Student: The target is a 4Fe-4S ferredoxin from Pseudomonadota, with this sequence: MNDSVEQSGASCKHPPGKFVPRINRNRCEGKGACVTVCPHNVFETGVLPAEERVGLTWLGKVKGFAHGWKQAFVPNADACEACGLCVTACPERAITLARS

The starting design is a 90-residue minibinder: SNNETRQQIISLLKELISLLESYGFPEEPINYFKELKEEFERQPRISKILARALAPFLRAFYKKYLENAKRDYGDVKNVIAQLMRLAAQF

Here is the predicted structure of the unmutated complex.
Amino acid sequence: MNDSVEQSGASCKHPPGKFVPRINRNRCEGKGACVTVCPHNVFETGVLPAEERVGLTWLGKVKGFAHGWKQAFVPNADACEACGLCVTACPERAITLARS
Amino acid sequence: SNNETRQQIISLLKELISLLESYGFPEEPINYFKELKEEFERQPRISKILARALAPFLRAFYKKYLENAKRDYGDVKNVIAQLMRLAAQF
Repeated sequence: MNDSVEQSGASCKHPPGKFVPRINRNRCEGKGACVTVCPHNVFETGVLPAEERVGLTWLGKVKGFAHGWKQAFVPNADACEACGLCVTACPERAITLARS
Repeated sequence: SNNETRQQIISLLKELISLLESYGFPEEPINYFKELKEEFERQPRISKILARALAPFLRAFYKKYLENAKRDYGDVKNVIAQLMRLAAQF
């Protein structure tokens, strides 16, 4: 399953954990496409804690209210090989890859 | 006109906030309505992003607080209906 972790750089330019997903909380609606497409189980869905809602834009807050505060989280960022599947799969364009 | 519609939305949001406060609705959704009103006030024109955020938020509010409420809240529902009609123009 996570064979790229053992051969960082052999089949891609980015070893595991060098580039990790960042989630735009104002765009994310927790639809879970990233969970589905990721071959390394980098993501999981959950509910955004109330204390993290305060920093959202007006758009992020009204969208969050409308969809029950569902979000994607990145508990296993170290397994990310920067393949980009999550970036293209996200219907809200909420995911970017950034150097850790 | 865009500005005329903008002013109508601002006025209706002010009325809605006042009604919700008088009924004692939870502060969280009231504060979101206040923030939304402030954004309409801040932007000199209604953007499509701003206009398209309004209807989904109003629908979610209606479903959570009004759809199954024991009290009718007809005045609140009337203001929401007017806001929905204005939002549909964008």

What is the site like?

Tutor: It is mostly helical. The target's W58, L59, V62, F65 and A66 offer nonpolar surface, alongside H67, the positively charged R53, K61 and K63, and W69 in a loop. All structures and binding outcomes here are computed predictions, not assay results.

Student: What is the expected outcome of F57D, in the binder's third helix?

Tutor: Binding is predicted to be impaired relative to the start. Neither design can be placed reliably on the target, so contacts cannot explain it. Trading a phenyl ring for a charged group may remove useful nonpolar surface.

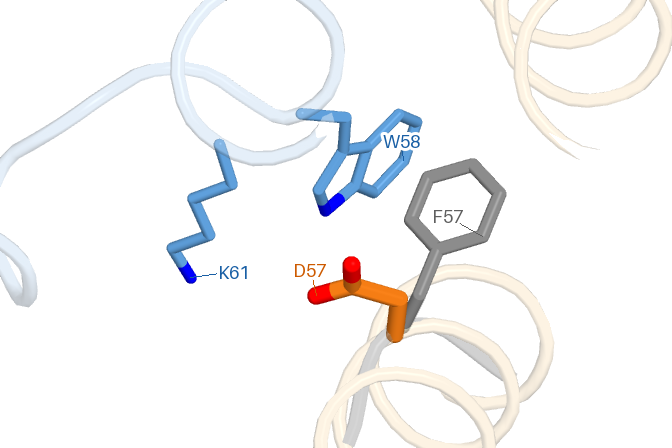
F57D near target W58 and K61, with the old binder overlaid on the new pose, the old side chain gray, the new orange and target residues blue. Only one of the repeated predictions is pictured each time, with dashes for its possible hydrogen bonds; the text counts only contacts that most of the models share.

Student: Could F61V, further along that helix, boost binding?

Tutor: No, binding is expected to stay level. The side chain shrinks but remains hydrophobic, the binder's placement is still uncertain, and the substitution is not kept.

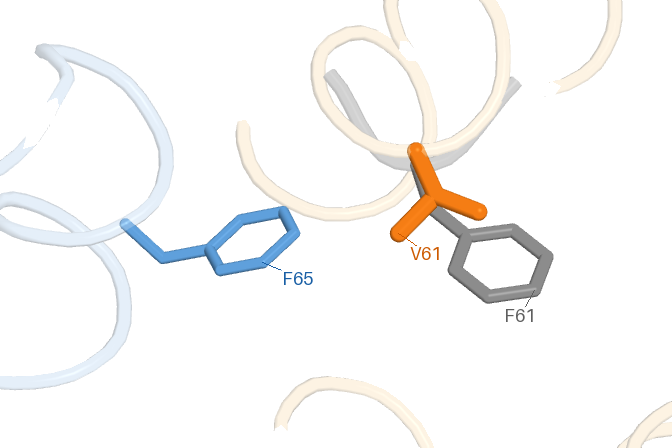
F61V beside target F65.

Student: Does Y32D+F57V+K64F, across the second and third helices, gain or lose affinity?

Tutor: It is predicted to lose affinity against the start. Two aromatic rings go and another replaces a lysine, but there is no dependable pose to show which change matters.

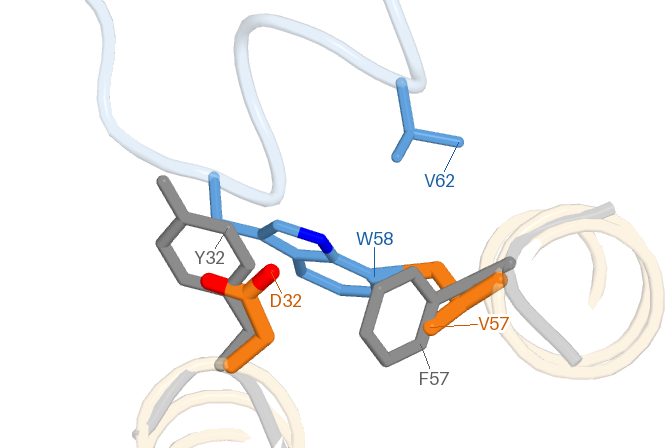
Y32D and F57V near target W58 and V62, with the old binder overlaid on the new pose.

Student: What is expected of E28N+E35Q+E39I, all in the second helix?

Tutor: Its computed binding is weaker than the start's. Removing three negative charges could reduce attraction to a positively charged site, though no trustworthy contacts support that inference.

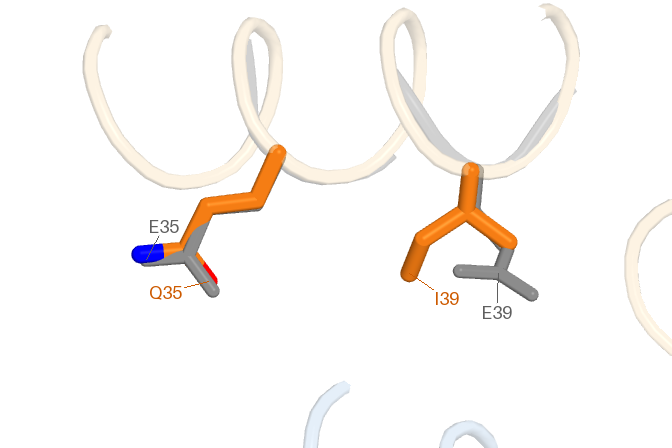
E35Q and E39I, with the old binder overlaid on the new pose and no target residue near enough to draw.

Student: Could Y32D+P56V+F57W strengthen binding?

Tutor: No, it is predicted to reduce binding, and the pose stays unresolved. Both trials containing Y32D fare worse, but each also changes the third helix, so the aspartate cannot be singled out.

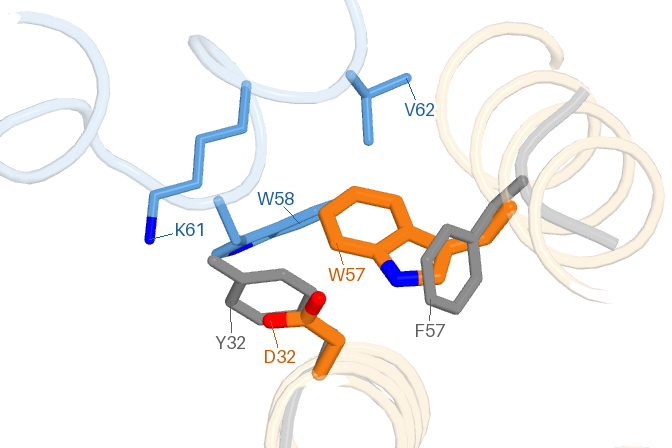
F57W and Y32D near target W58, K61 and V62, with the old binder overlaid on the new pose.

Student: Would E35Q+E39I+Q43M, which extends into a binder loop, gain or lose affinity?

Tutor: It is expected to lose affinity. Two of the same glutamates are neutralized, again without a clear placement to interpret. The start remains the best design so far.

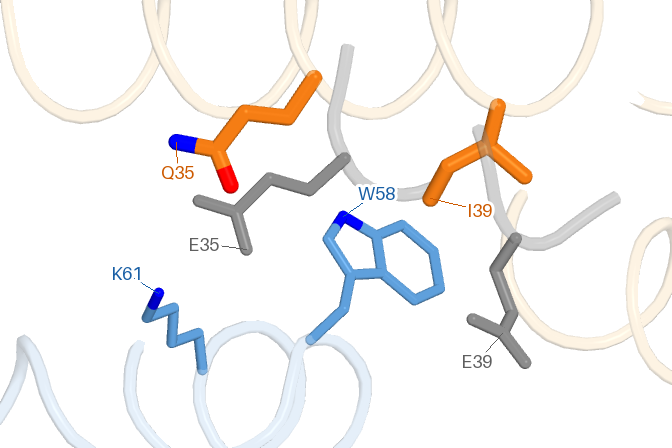
E35Q and E39I near target W58 and K61.

Student: How should E35Y alone compare?

Tutor: Predicted binding improves by a large margin. The binder now has a well-defined pose, in which Y35, on its second helix, rests against target W58. An aromatic ring plausibly covers that tryptophan better than glutamate can. This becomes the best design so far.

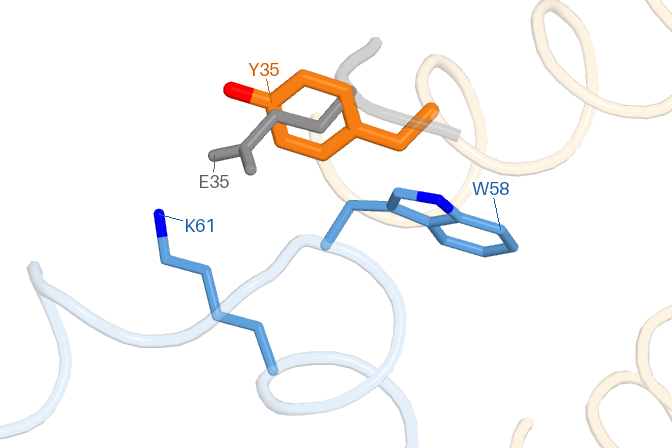
E35Y beside target W58 and K61.

Student: Could Y32I+Y35E+F57L boost binding from there?

Tutor: Yes, it is predicted to, and all three are carried forward. Binder I32 touches target K61, V62, F65 and W69, as the tyrosine did, and L57 keeps the phenylalanine's contacts with target V62 and F65. Restoring E35 exchanges the contact with target W58 for packing and a salt bridge with target K61. Binder E28 also gains a salt bridge to target R53, and both hydrogen-bonds to and lies against target W69.

With position 35 restored, only Y32I+F57L separates this design from the start, so that pair improves predicted binding without Y35. The smaller aliphatic side chains may let the helices settle more snugly.

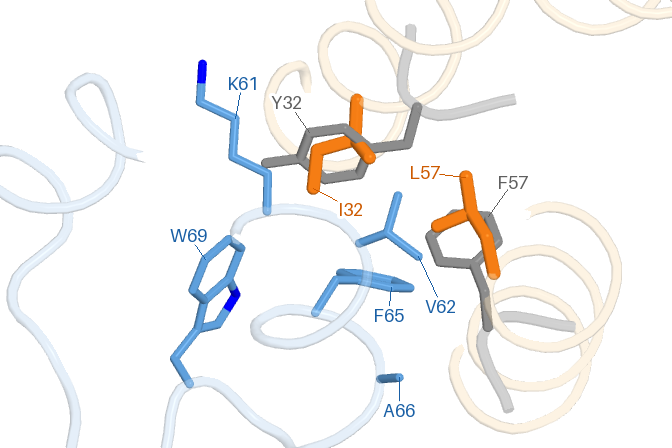
Y32I and F57L among target K61, V62, F65, A66 and W69.

Student: Is N3E+Q8R+P56M likely to gain or lose affinity?

Tutor: It is expected to gain, and becomes the best design so far. Binder P56 only grazes target A66, whereas M56 lies across target V62, K63 and A66, although binder I49 loses touch with target W58 and L59. Positions 3 and 8, in the first helix, make no lasting target contact before or after. Methionine is thus the plausible contributor, offering reach and the backbone hydrogen bond that proline denies a helix, but it is not tested alone.

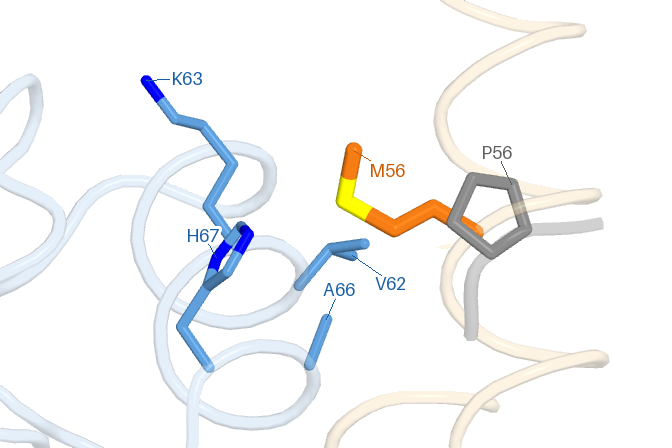
P56M beside target V62, K63, A66 and H67.

Student: What is the expected outcome of E28K+A53S+M56A?

Tutor: Modelled binding is much impaired, and no reliable pose remains. Lysine puts a positive charge where binder E28 paired with target R53, serine adds polarity where binder A53 met target W58, and alanine lacks methionine's reach. Any of these could contribute.

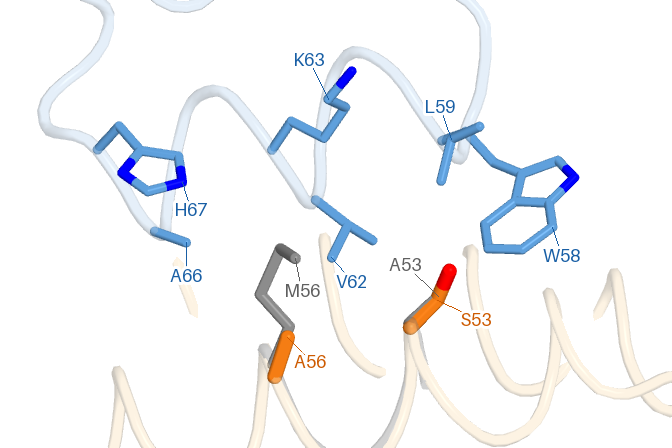
A53S and M56A near target W58, L59, V62, K63, A66 and H67.

Student: Could L50V+A53Y+L57F, all in the third helix, improve binding?

Tutor: No, it is expected to reduce binding. Binder V50 still meets target W58, F57 still meets target V62 and F65, and Y53 reaches beyond target W58 to L59, V62 and K63. Target V62 gains binder L36 but loses I32, and binder M56 loses target K63. The larger rings may displace packing that already fits, so extra contacts need not help.

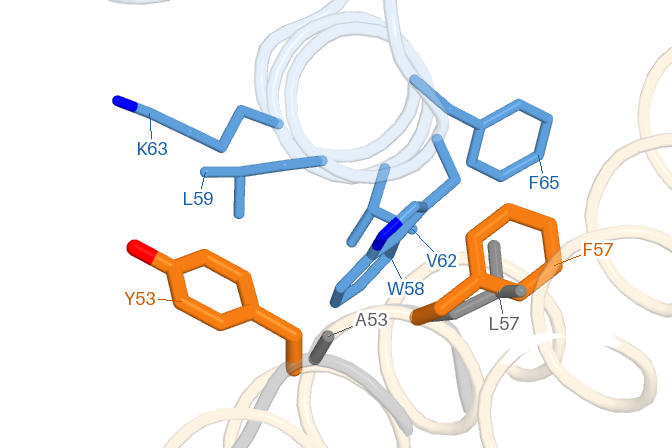
A53Y and L57F near target W58, L59, V62, K63 and F65.

Student: Does L36P+E39D+L50A gain or lose affinity?

Tutor: It is predicted to lose a great deal. All three positions still touch target W58, and D39 adds a hydrogen bond to it. Binder E35 and F40 also reach that ring, while I32 loses target V62. Those contacts hardly explain the size of the drop; proline may distort the second helix, and alanine offers less surface than leucine.

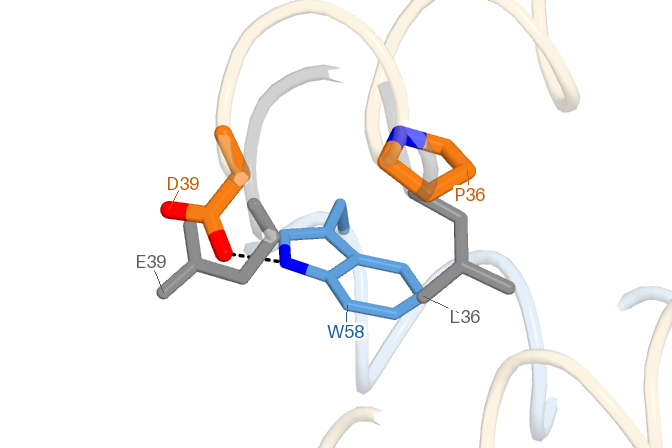
E39D and L36P beside target W58.

Student: How is P29Y+I32S+K64Y expected to compare?

Tutor: Computed binding is far weaker, and the binder's placement becomes uncertain. Its P29 and K64 both lay against target F65, where two tyrosines may be too bulky. Small, polar serine also seems a poor replacement for I32 amid target K61, V62, F65 and W69.

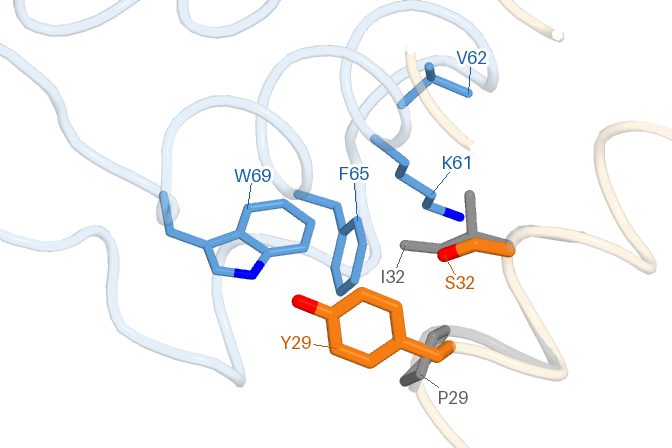
I32S and P29Y near target K61, V62, F65 and W69, with the variant overlaid on the earlier design's pose.

Student: Could A60Y+F61M+K64V, in the third helix, boost binding?

Tutor: No, it is predicted to reduce binding sharply. Binder Y60 keeps alanine's contacts with target F65 and A66, but position 61 loses its faint touch on F65 and position 64 its packing there. Although binder E28 now reaches F65, I32 loses target K61, and M56 and L57 both lose target V62. The tyrosine may be wedging the surfaces apart.

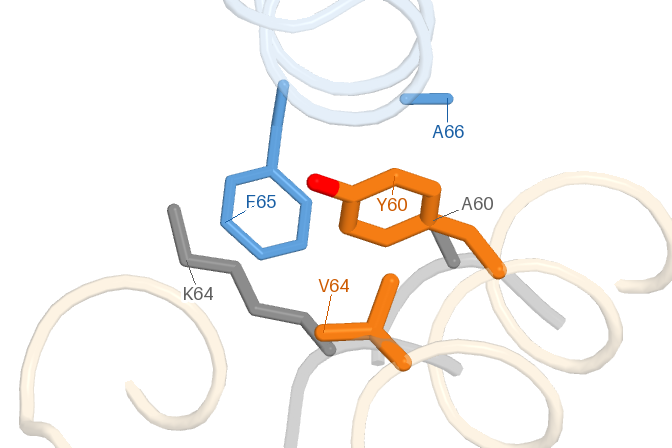
A60Y and K64V beside target F65 and A66.

Student: Would E35D+Q43R+A87L gain or lose affinity?

Tutor: Likely neither; predicted affinity holds, and the variant is not kept. The shorter D35 stops packing against target K61 but retains the salt bridge, suggesting that charge matters more than length here. Binder loop position 43 still just brushes target W58, and position 87, in the fourth helix, stays off the interface. Binder L36 and A53 pick up target V62 without evident benefit.

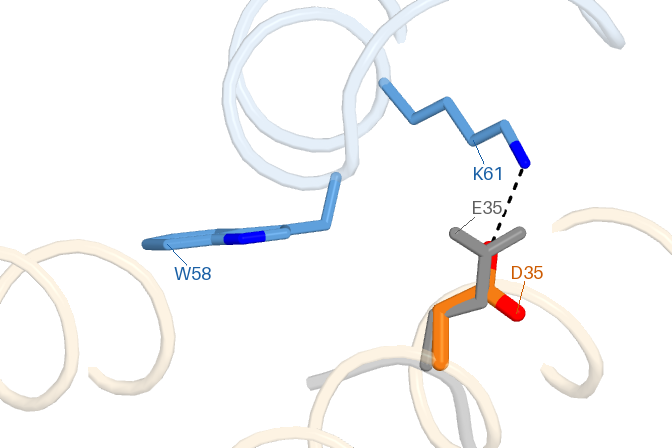
E35D beside target W58 and K61.

Student: What is expected of S11A+L58A+K63R, in the binder's first and third helices?

Tutor: Modelled binding is comparable, so the best design so far is unchanged. None of these positions holds a steady contact with the target in either form, which may explain their tolerance.

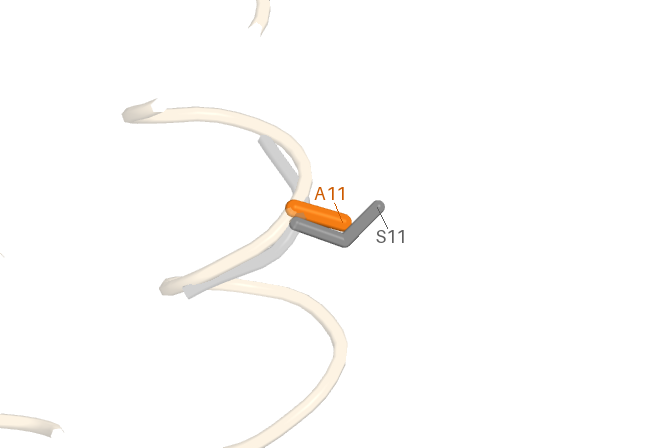
S11A, with no target residue near enough to draw.

Student: Could E28D+M56F+L57F strengthen binding?

Tutor: No, it is expected to weaken binding greatly. Binder D28 keeps the salt bridge to target R53 but loses both the hydrogen bond and the packing with target W69. Binder F56 meets target V62 and A66 but not K63. F57 keeps leucine's partners, while target V62 again trades binder I32 for L36. Both trials containing L57F show that shift, hinting that the ring disturbs its neighbours.

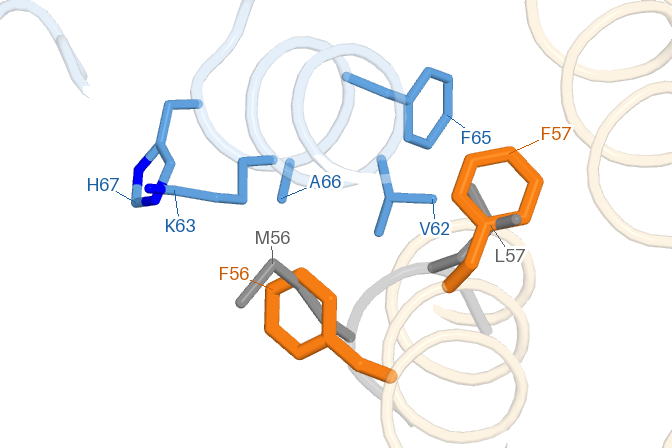
M56F and L57F near target V62, K63, F65, A66 and H67.

Student: Is L50Q+A53V+L57E likely to gain or lose affinity?

Tutor: It is predicted to lose heavily, with no dependable pose left. Binder L50 and A53 met target W58, and L57 met target V62 and F65. Burying polar glutamine and charged glutamate there is probably costly, and branched valine suits a helix less well than alanine.

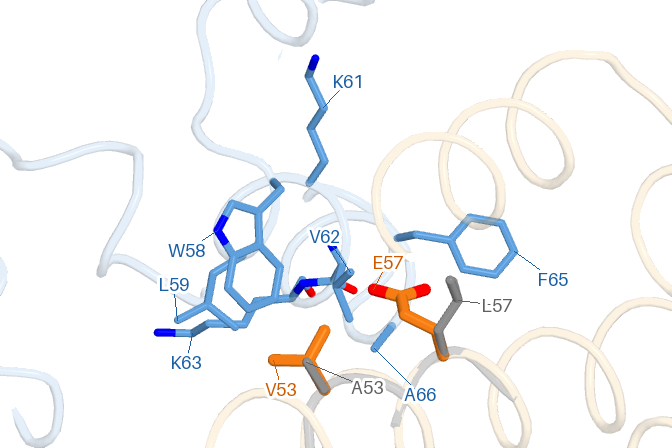
A53V and L57E near target W58, L59, K61, V62, K63, F65 and A66, with the variant overlaid on the earlier design's pose.

Student: Which design ranks best overall?

Tutor: The one carrying N3E+Q8R+Y32I+P56M+F57L. It has a confidently modelled interface and is predicted to bind far better than the start: SNEETRQRIISLLKELISLLESYGFPEEPINIFKELKEEFERQPRISKILARALAMLLRAFYKKYLENAKRDYGDVKNVIAQLMRLAAQF

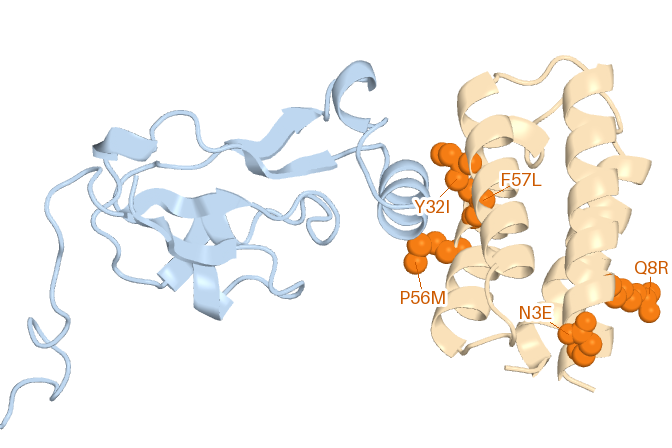
The whole final complex, with the target pale blue, the binder pale orange and side chains that differ from the start as orange spheres.

Student: What does this target want from a binder?

Tutor: The predictions favor a closely fitted nonpolar face on the binder's second and third helices. At its centre, aliphatic I32 and L57 meet target V62 and F65, and flexible M56 spans target V62, K63 and A66. Binder L36, E39, L50 and a small A53 surround target W58, while binder P29, a small A60, K64 and Y65 surround target F65. They also favor acidic partners for the target's positive charges: glutamate at 28, long enough to reach both target R53 and W69, and either acid at 35 for target K61. Tyrosine at 35 helps in the starting background.

They disfavor variants with polar residues at binder positions 32 or 57, bulky rings at 53, 56, 57 or 60, proline at 36 or 56, or a positive charge at 28. Most of these substitutions come in combinations, so each single-position preference remains an inference.